Substitutions in a Minibinder Directed at Ribosomal Protein uL13

The target was the bacterial large ribosomal subunit protein uL13.

Target sequence: MKTFSLKNSEVSRDWVVFDASDKILGRFATKIADKLRGKDKPTFTPHVDGGDFVVVINADKVKVTGNKAEQKKYYKHSLYPGGLKEKSYKEVLESTPERIIENAVKGMLPKNKLGKSIIKKLKVYSGSEHPHESQNPSVWNPKI

Starting binder sequence: MEVWLILEQLGENQVHLELEPVDEERMSKKDKRLFAKLERAKERTINRLAKVDKDGNPDMSFKEGEALVMAIFREFDKVIAAQ

Folding the sequences together gives this model.
């Protein structure tokens, strides 16, 4: 039995754009994670970062379900005296929805050096604009 | 440098704490050294105040986790003041 093993020098990466408007976070986060890992490619190799770049737009319009608001708290600290700010899940969703999407996807990636490199290919934006037009990203509409 | 400390409930009496830089790509070498000190301070505080499972997650309620977060930030203040 032969197994294909993709080398880093052989990786061909595309750029895709995903519109998060009115999409449920937990459902699309897994699709994004799979796209970033390259699981949708026939050359998928678990220990190699072979996936595409994913640009997420309209992060401010994402939908979340269930009890996430009561299962997490975010604390941001500026590292100055008095610089602590407690933020609820809902407050983070309203102010920096990019963080919510990034953390949801990150939680579905390996907790190692490979996963840290994979998450860097995720680019999340709150509005409809993004600075990656020169990469010619294609619209990506995964079945959710 | 700014940091996130994220408290998450894993079960009825189990929580997870994650420390992350807000913008890892913009961290200087000085920032990385400070962050490493903060990570160690977080670990010391958890080990002093909590029993942990095999994965290092504190065995405590979410409300107890909130108090642990405040204790961690008090230790951060000491680390920052020593810089």
């Amino acid at each position: 039995m032969k197994t294909f093993s993709l080398k880093n020098s052989e990786v061909s990466r595309d750029w895709v754009v995903f519109d998060a408007s009115d999409k449920i976070l937990g459902r699309f986060a897994t699709k994004i994670a799979d796209k970033l890992r390259g699981k949708d490619k026939p050359t998928f190799t678990p220990h190699v970062d072979g996936g595409d770049f994913v640009v997420v737009i309209n992060a401010d319009k994402v939908k979340v379900t269930g009890n996430k608001a009561e299962q997490k708290k975010y604390y941001k600290h500026s590292l100055y005296p008095g610089g602590l700010k407690e933020k609820s899940y809902k407050e983070v969703l309203e102010s920096t929805p990019e963080r919510i999407i990034e953390n949801a996807v990150k939680g579905m990636l390996p907790k190692n050096k490979l996963g840290k490199s994979i998450i860097k290919k995720l680019k999340v934006y709150s509005g409809s604009e993004h600075p990656h037009e020169s990469q010619n990203p294609s619209v990506w509409n995964p079945k959710i | 440098m700014e940091v996130w400390l994220i408290l998450e409930q894993l079960g009825e009496n189990q929580v997870h704490l994650e420390l992350e830089p807000v913008d890892e790509e913009r961290m200087s070498k000085k920032d990385k050294r400070l962050f490493a000190k903060l990570e160690r301070a977080k670990e010391r505080t958890i080990n002093r105040l909590a029993k942990v499972d095999k994965d290092g997650n504190p065995d405590m309620s979410f409300k107890e986790g909130e108090a642990l977060v405040m204790a961690i930030f008090r230790e951060f203040d000491k680390v920052i003041a020593a810089q």

All structures and binding outcomes reported here were computed, not measured.

1. The substitutions Gln9→Glu and Glu20→Arg were predicted to weaken binding relative to the starting design. On the binder's second strand, Glu20 had formed a salt bridge with target Lys106, which arginine would be expected to repel. Gln9, on the first strand, had made a backbone hydrogen bond with target Gln71. No reliable complex emerged, so the cause remained uncertain.

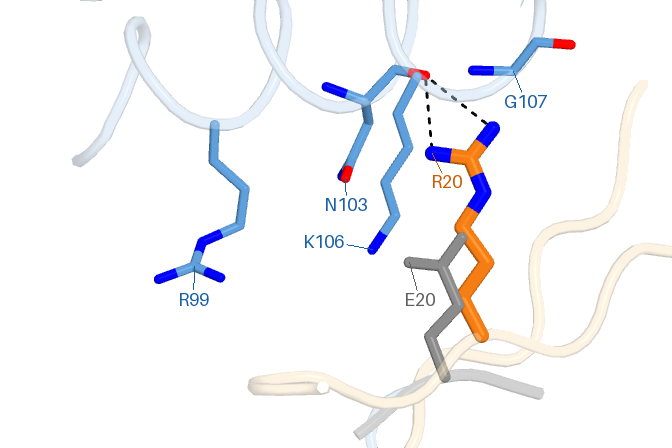
Glu20→Arg near target Arg99, Asn103, Lys106 and Gly107, with the old side chain in gray, the new one in orange and target residues in blue. Dashes in these pictures mark polar contacts in a single prediction; the text counts only contacts that most of the models share.

2. Under Met1→Phe and Val3→Phe, predicted binding was worse. Both N-terminal positions still packed against target Leu79, and Phe3 kept the backbone hydrogen bond to target His77 while also resting against that residue. However, binder Leu38 lost target Leu79 and the Glu20 salt bridge disappeared, suggesting that the added bulk displaced the binder.

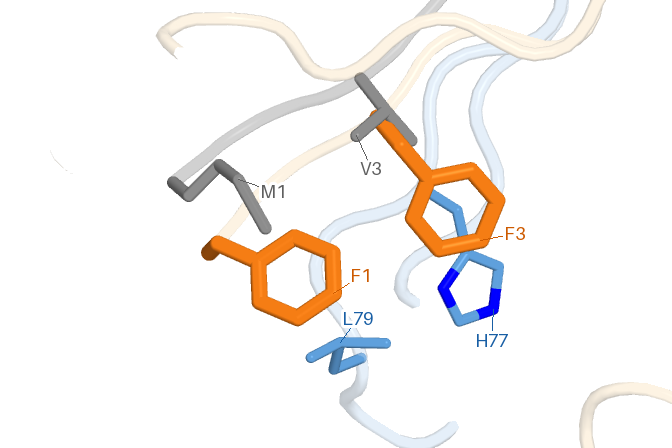
Met1→Phe and Val3→Phe beside target His77 and Leu79.

3. Leu5→Ile with Glu8→Ala gave poorer predicted binding. In the first strand, Leu5 had been hydrogen-bonded through its backbone to target Tyr75, and Glu8 had lain against target Lys72. Branching near the backbone or removal of a charge beside lysine may have disturbed this strand, but the complex could not be modelled with confidence.

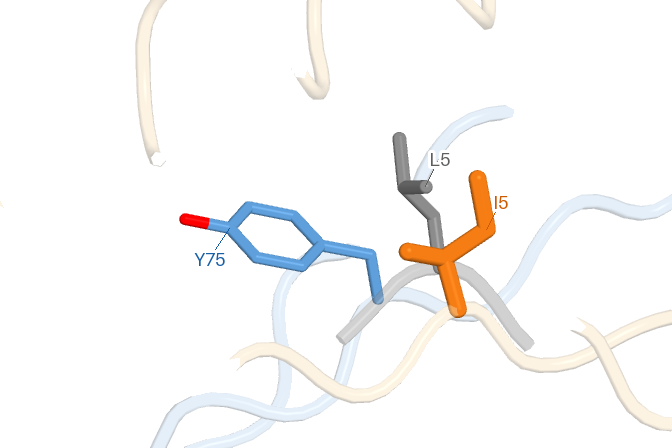
Leu5→Ile beside target Tyr75.

4. For Glu25→Gly and Leu38→Phe, the computed consequence was a loss in binding. Loop residue Glu25 had made no lasting target contact, whereas Leu38, in the first helix, had packed against target Leu79. No dependable placement was found; a crowding ring and a more flexible loop were both plausible causes.

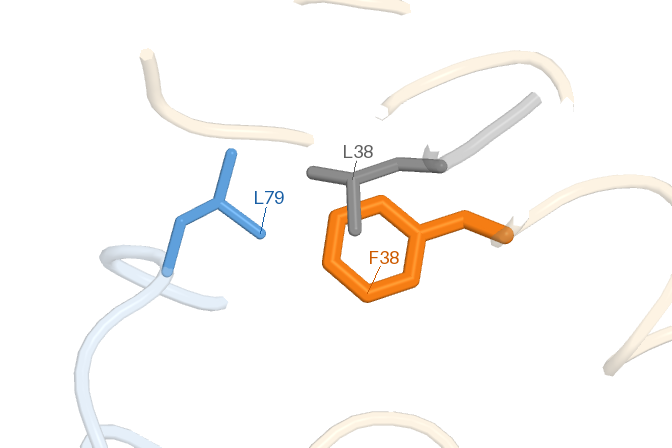
Leu38→Phe beside target Leu79.

5. With Gln9→Glu and Asp23→Glu, the binder was predicted to hold the target less firmly. Glu9 preserved both the backbone hydrogen bond and the packing with target Gln71, and loop position 23 stayed clear of the interface. The contacts therefore did not explain the decline.

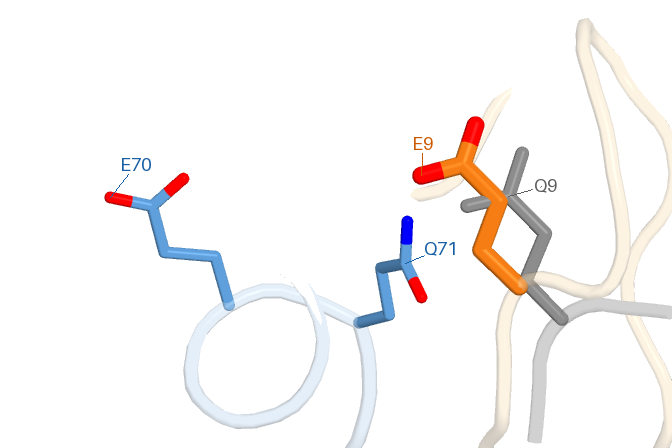
Gln9→Glu near target Glu70 and Gln71.

6. Leu7→Ile with Ile80→Phe was a predicted setback. Leu7 had extended the first strand's backbone pairing to target Lys73, and Ile80, in the second helix, had touched target Leu79. The binder could not be placed reliably, although the result fitted a pattern of poorer designs whenever phenylalanine was introduced around target Leu79.

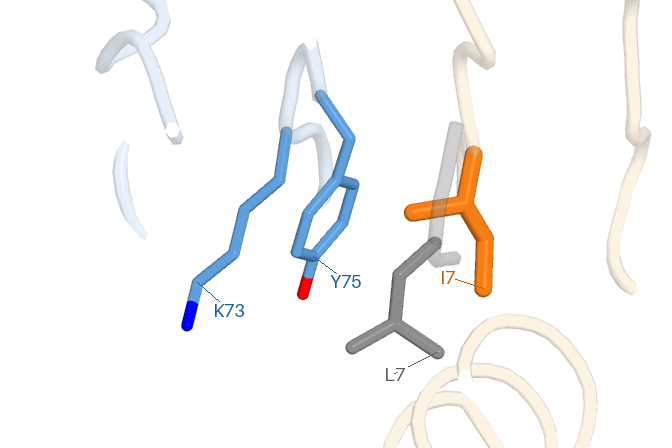
Leu7→Ile near target Lys73 and Tyr75.

7. Trp4→Phe and Glu66→Met were predicted to help binding, and this became the best design so far. The smaller first-strand ring retained target Tyr74, Lys76 and Arg99 but released Tyr75 and Lys87. In the second helix, Met66 still packed against target Lys73, giving up a salt bridge to it but removing a negative charge near target Glu86. Either a better ring fit or reduced repulsion could have contributed.

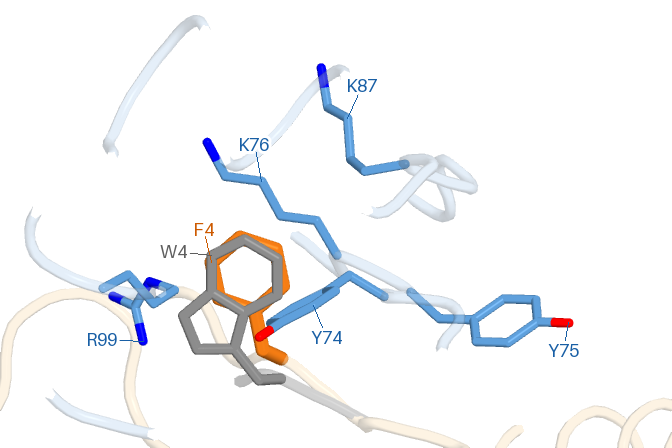
Trp4→Phe among target Tyr74, Tyr75, Lys76, Lys87 and Arg99.

8. Under Ala41→Lys and Met70→Pro, computed binding was worse. Position 41, in the first helix, made no stable target contact in either form. Proline removed the packing of Met70 against target Leu84 and, lacking a backbone amide hydrogen, probably also distorted the second helix.

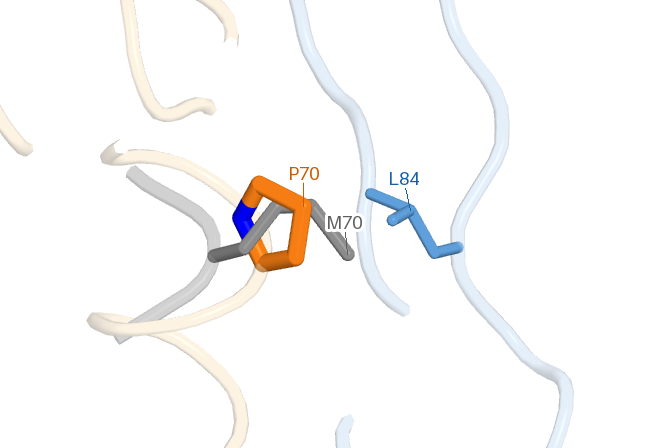
Met70→Pro beside target Leu84.

9. Phe62→Tyr with Met66→Tyr gave far poorer predicted binding. Both second-helix residues had packed against target Lys73, and Phe62 also against target Gln71. No credible complex remained, perhaps because this space could not accommodate an added hydroxyl and a second ring.

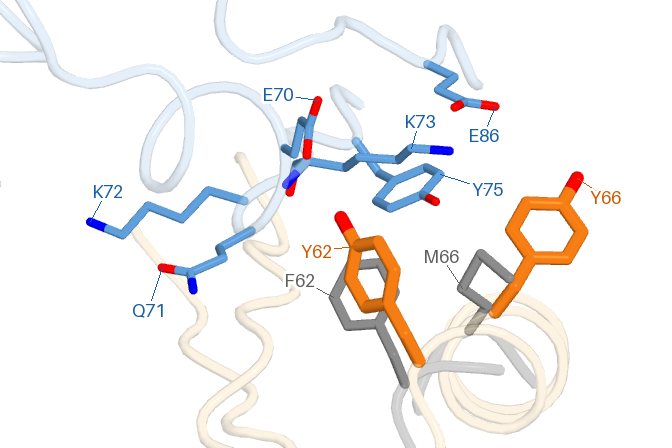
Phe62→Tyr and Met66→Tyr near target Glu70, Gln71, Lys72, Lys73, Tyr75 and Glu86.

10. For Gln9→Glu and Met66→Glu, the computed consequence was a gain in binding, and both were carried forward. The binder shifted: Glu9 left target Gln71 and only grazed Lys68, while Glu66 merely brushed target Gln71, Lys73 and Tyr75. Binder Leu7 lost its backbone bond, and Phe4 and Ile6 left target Tyr74. In exchange, Ile6 and Glu8 reached Asn103 on a target helix, and Glu8 formed a salt bridge with target Lys72. Since Gln9→Glu had appeared in two poorer designs and Glu66 was the starting residue, the gain probably depended on context, including Phe4.

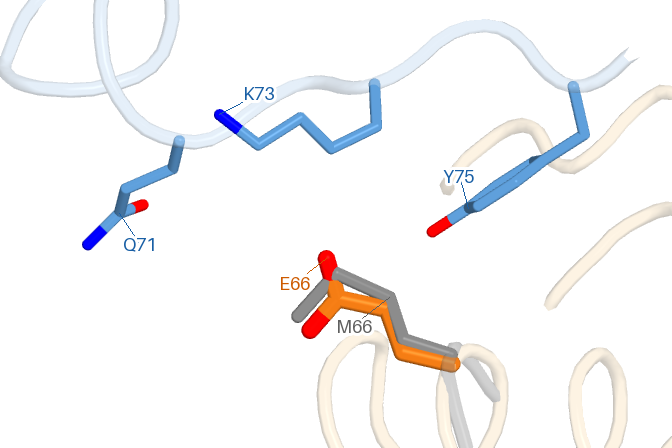
Met66→Glu near target Gln71, Lys73 and Tyr75, with the previous binder superimposed on the new pose.

11. With Leu5→Ile and Glu20→Leu, the binder was expected to hold the target less firmly than the best design so far. Ile5 lost the backbone hydrogen bond to target Tyr75. Leu20 packed against target Lys106 and Gly107 but could not replace the salt bridges that Glu20 had made to Arg99 and Lys106. Binder Glu2 also lost target Lys76. New contacts, including a salt bridge from Glu9 to target Arg27, apparently did not compensate.

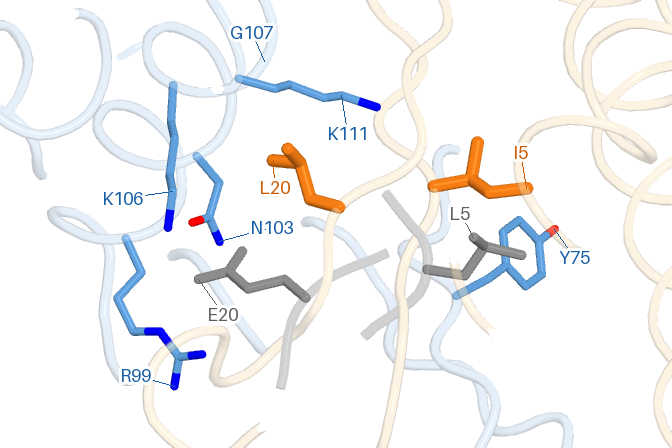
Leu5→Ile and Glu20→Leu near target Tyr75, Arg99, Asn103, Lys106, Gly107 and Lys111.

12. Arg26→Lys with Lys30→Arg was a setback in predicted binding. Neither position, one in a loop and one in the first helix, engaged the target before or after. The first strand nevertheless regained target Lys73 and Tyr74, while Glu8 lost target Asn103 and Ala104, and Leu10 lost target Gly107. This suggested that contact with the target helix was the more valuable, though the cause of the shift was unclear.

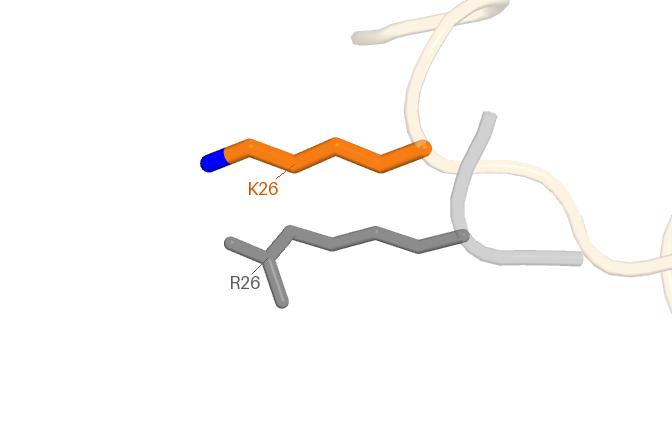
Arg26→Lys, with no target residue close enough to be drawn.

13. Lys29→Glu and Lys63→Glu were predicted to be roughly neutral for binding and were not retained. These residues, one in each binder helix, made no persistent target contact with either charge. Negative charge away from the interface thus seemed to offer little.

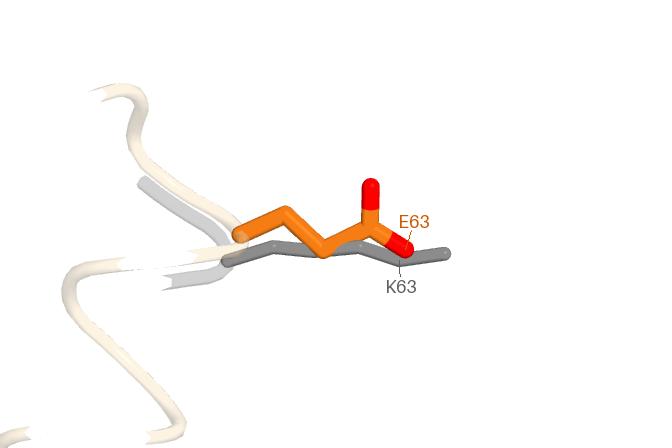
Lys63→Glu, with no target residue near enough to be shown.

14. Under Val3→Ala and Glu18→Phe, predicted binding was far worse. Val3 had paired with the backbone of target His77 and packed against Leu79, while second-strand Glu18 had lain against target Lys106. No trustworthy pose was obtained. Alanine may have left a hydrophobic gap, and phenylalanine removed an acid from a basic surface, but their effects could not be separated.

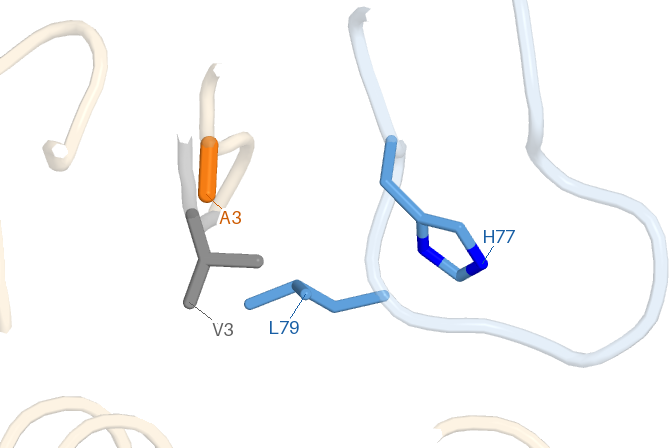
Val3→Ala beside target His77 and Leu79.

15. His16→Tyr with Lys37→Leu gave improved predicted binding and became the best design so far. On the second strand, Tyr16 kept the histidine's contacts with target Gly107 and Lys111 and added Lys106, while binder Glu18 gained target Lys111. A larger ring could plausibly cover both the exposed glycine backbone and the lysines' hydrocarbon stems. Leu37 had no steady target contact, but an indirect contribution through the first helix could not be excluded.

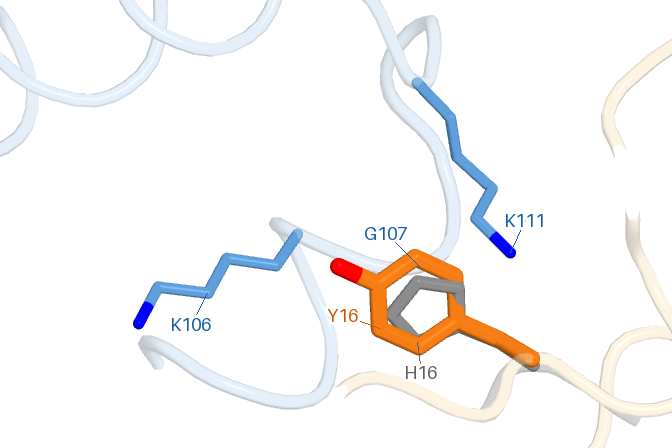
His16→Tyr against target Lys106, Gly107 and Lys111.

16. For Leu10→Ile and Ser61→Thr, the computed consequence for binding was essentially nil, and neither was kept. First-strand Ile10 packed against target Gly107 as leucine had, and loop position 61 remained off the interface. Gains elsewhere, at target Lys72 and Tyr75, apparently balanced lost packing at target Lys76, Leu79 and Lys106.

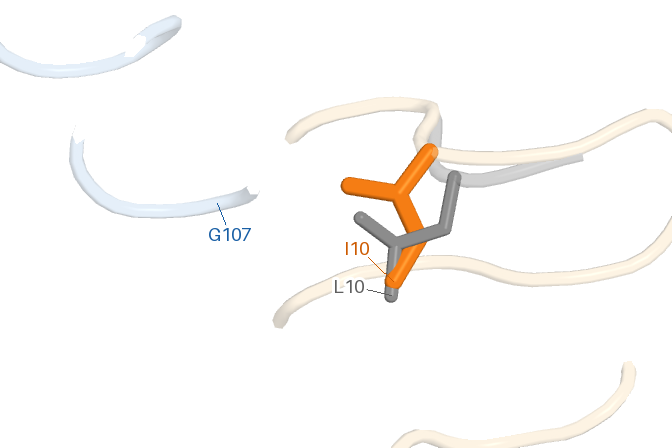
Leu10→Ile beside target Gly107.

Design 15 was the best overall, with a confidently modelled interface and far better predicted binding than the start. Its net substitutions were Trp4→Phe, Gln9→Glu, His16→Tyr and Lys37→Leu.

Final binder sequence: MEVFLILEELGENQVYLELEPVDEERMSKKDKRLFALLERAKERTINRLAKVDKDGNPDMSFKEGEALVMAIFREFDKVIAAQ

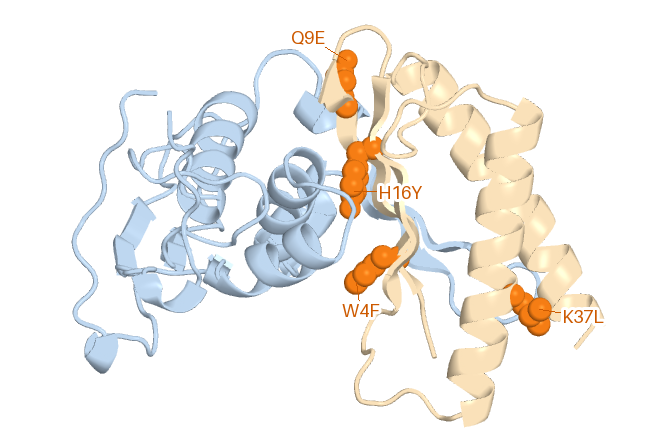
The final complex, with the target in pale blue, the binder in pale orange and side chains differing from the start as orange spheres.

The predictions favored a binder strand paired through Val3 and Leu5 with the backbone of target His77 and Tyr75. Around it, they favored aliphatic side chains at binder positions 1, 3, 38 and 80 against target Leu79, and an intact helix presenting hydrophobic Val69, Met70 and Phe73 to the patch formed by target Tyr75, His77 and Leu84. In the best design, Phe4 lay against target Lys76 and Arg99, while Ile6, Leu10 and Tyr16 covered the target surface from Asn103 to Lys111. Glutamates at binder positions 2, 8, 18 and 20 met target Lys76, Lys72, Lys111 and Lys106, respectively.

Because substitutions were always paired, the features to avoid were inferred. The predictions disfavored designs with phenylalanine around target Leu79, alanine at binder position 3, isoleucine at 5 or 7, tyrosines at 62 and 66, proline at 70, or loss of the acid at 8, 18 or 20.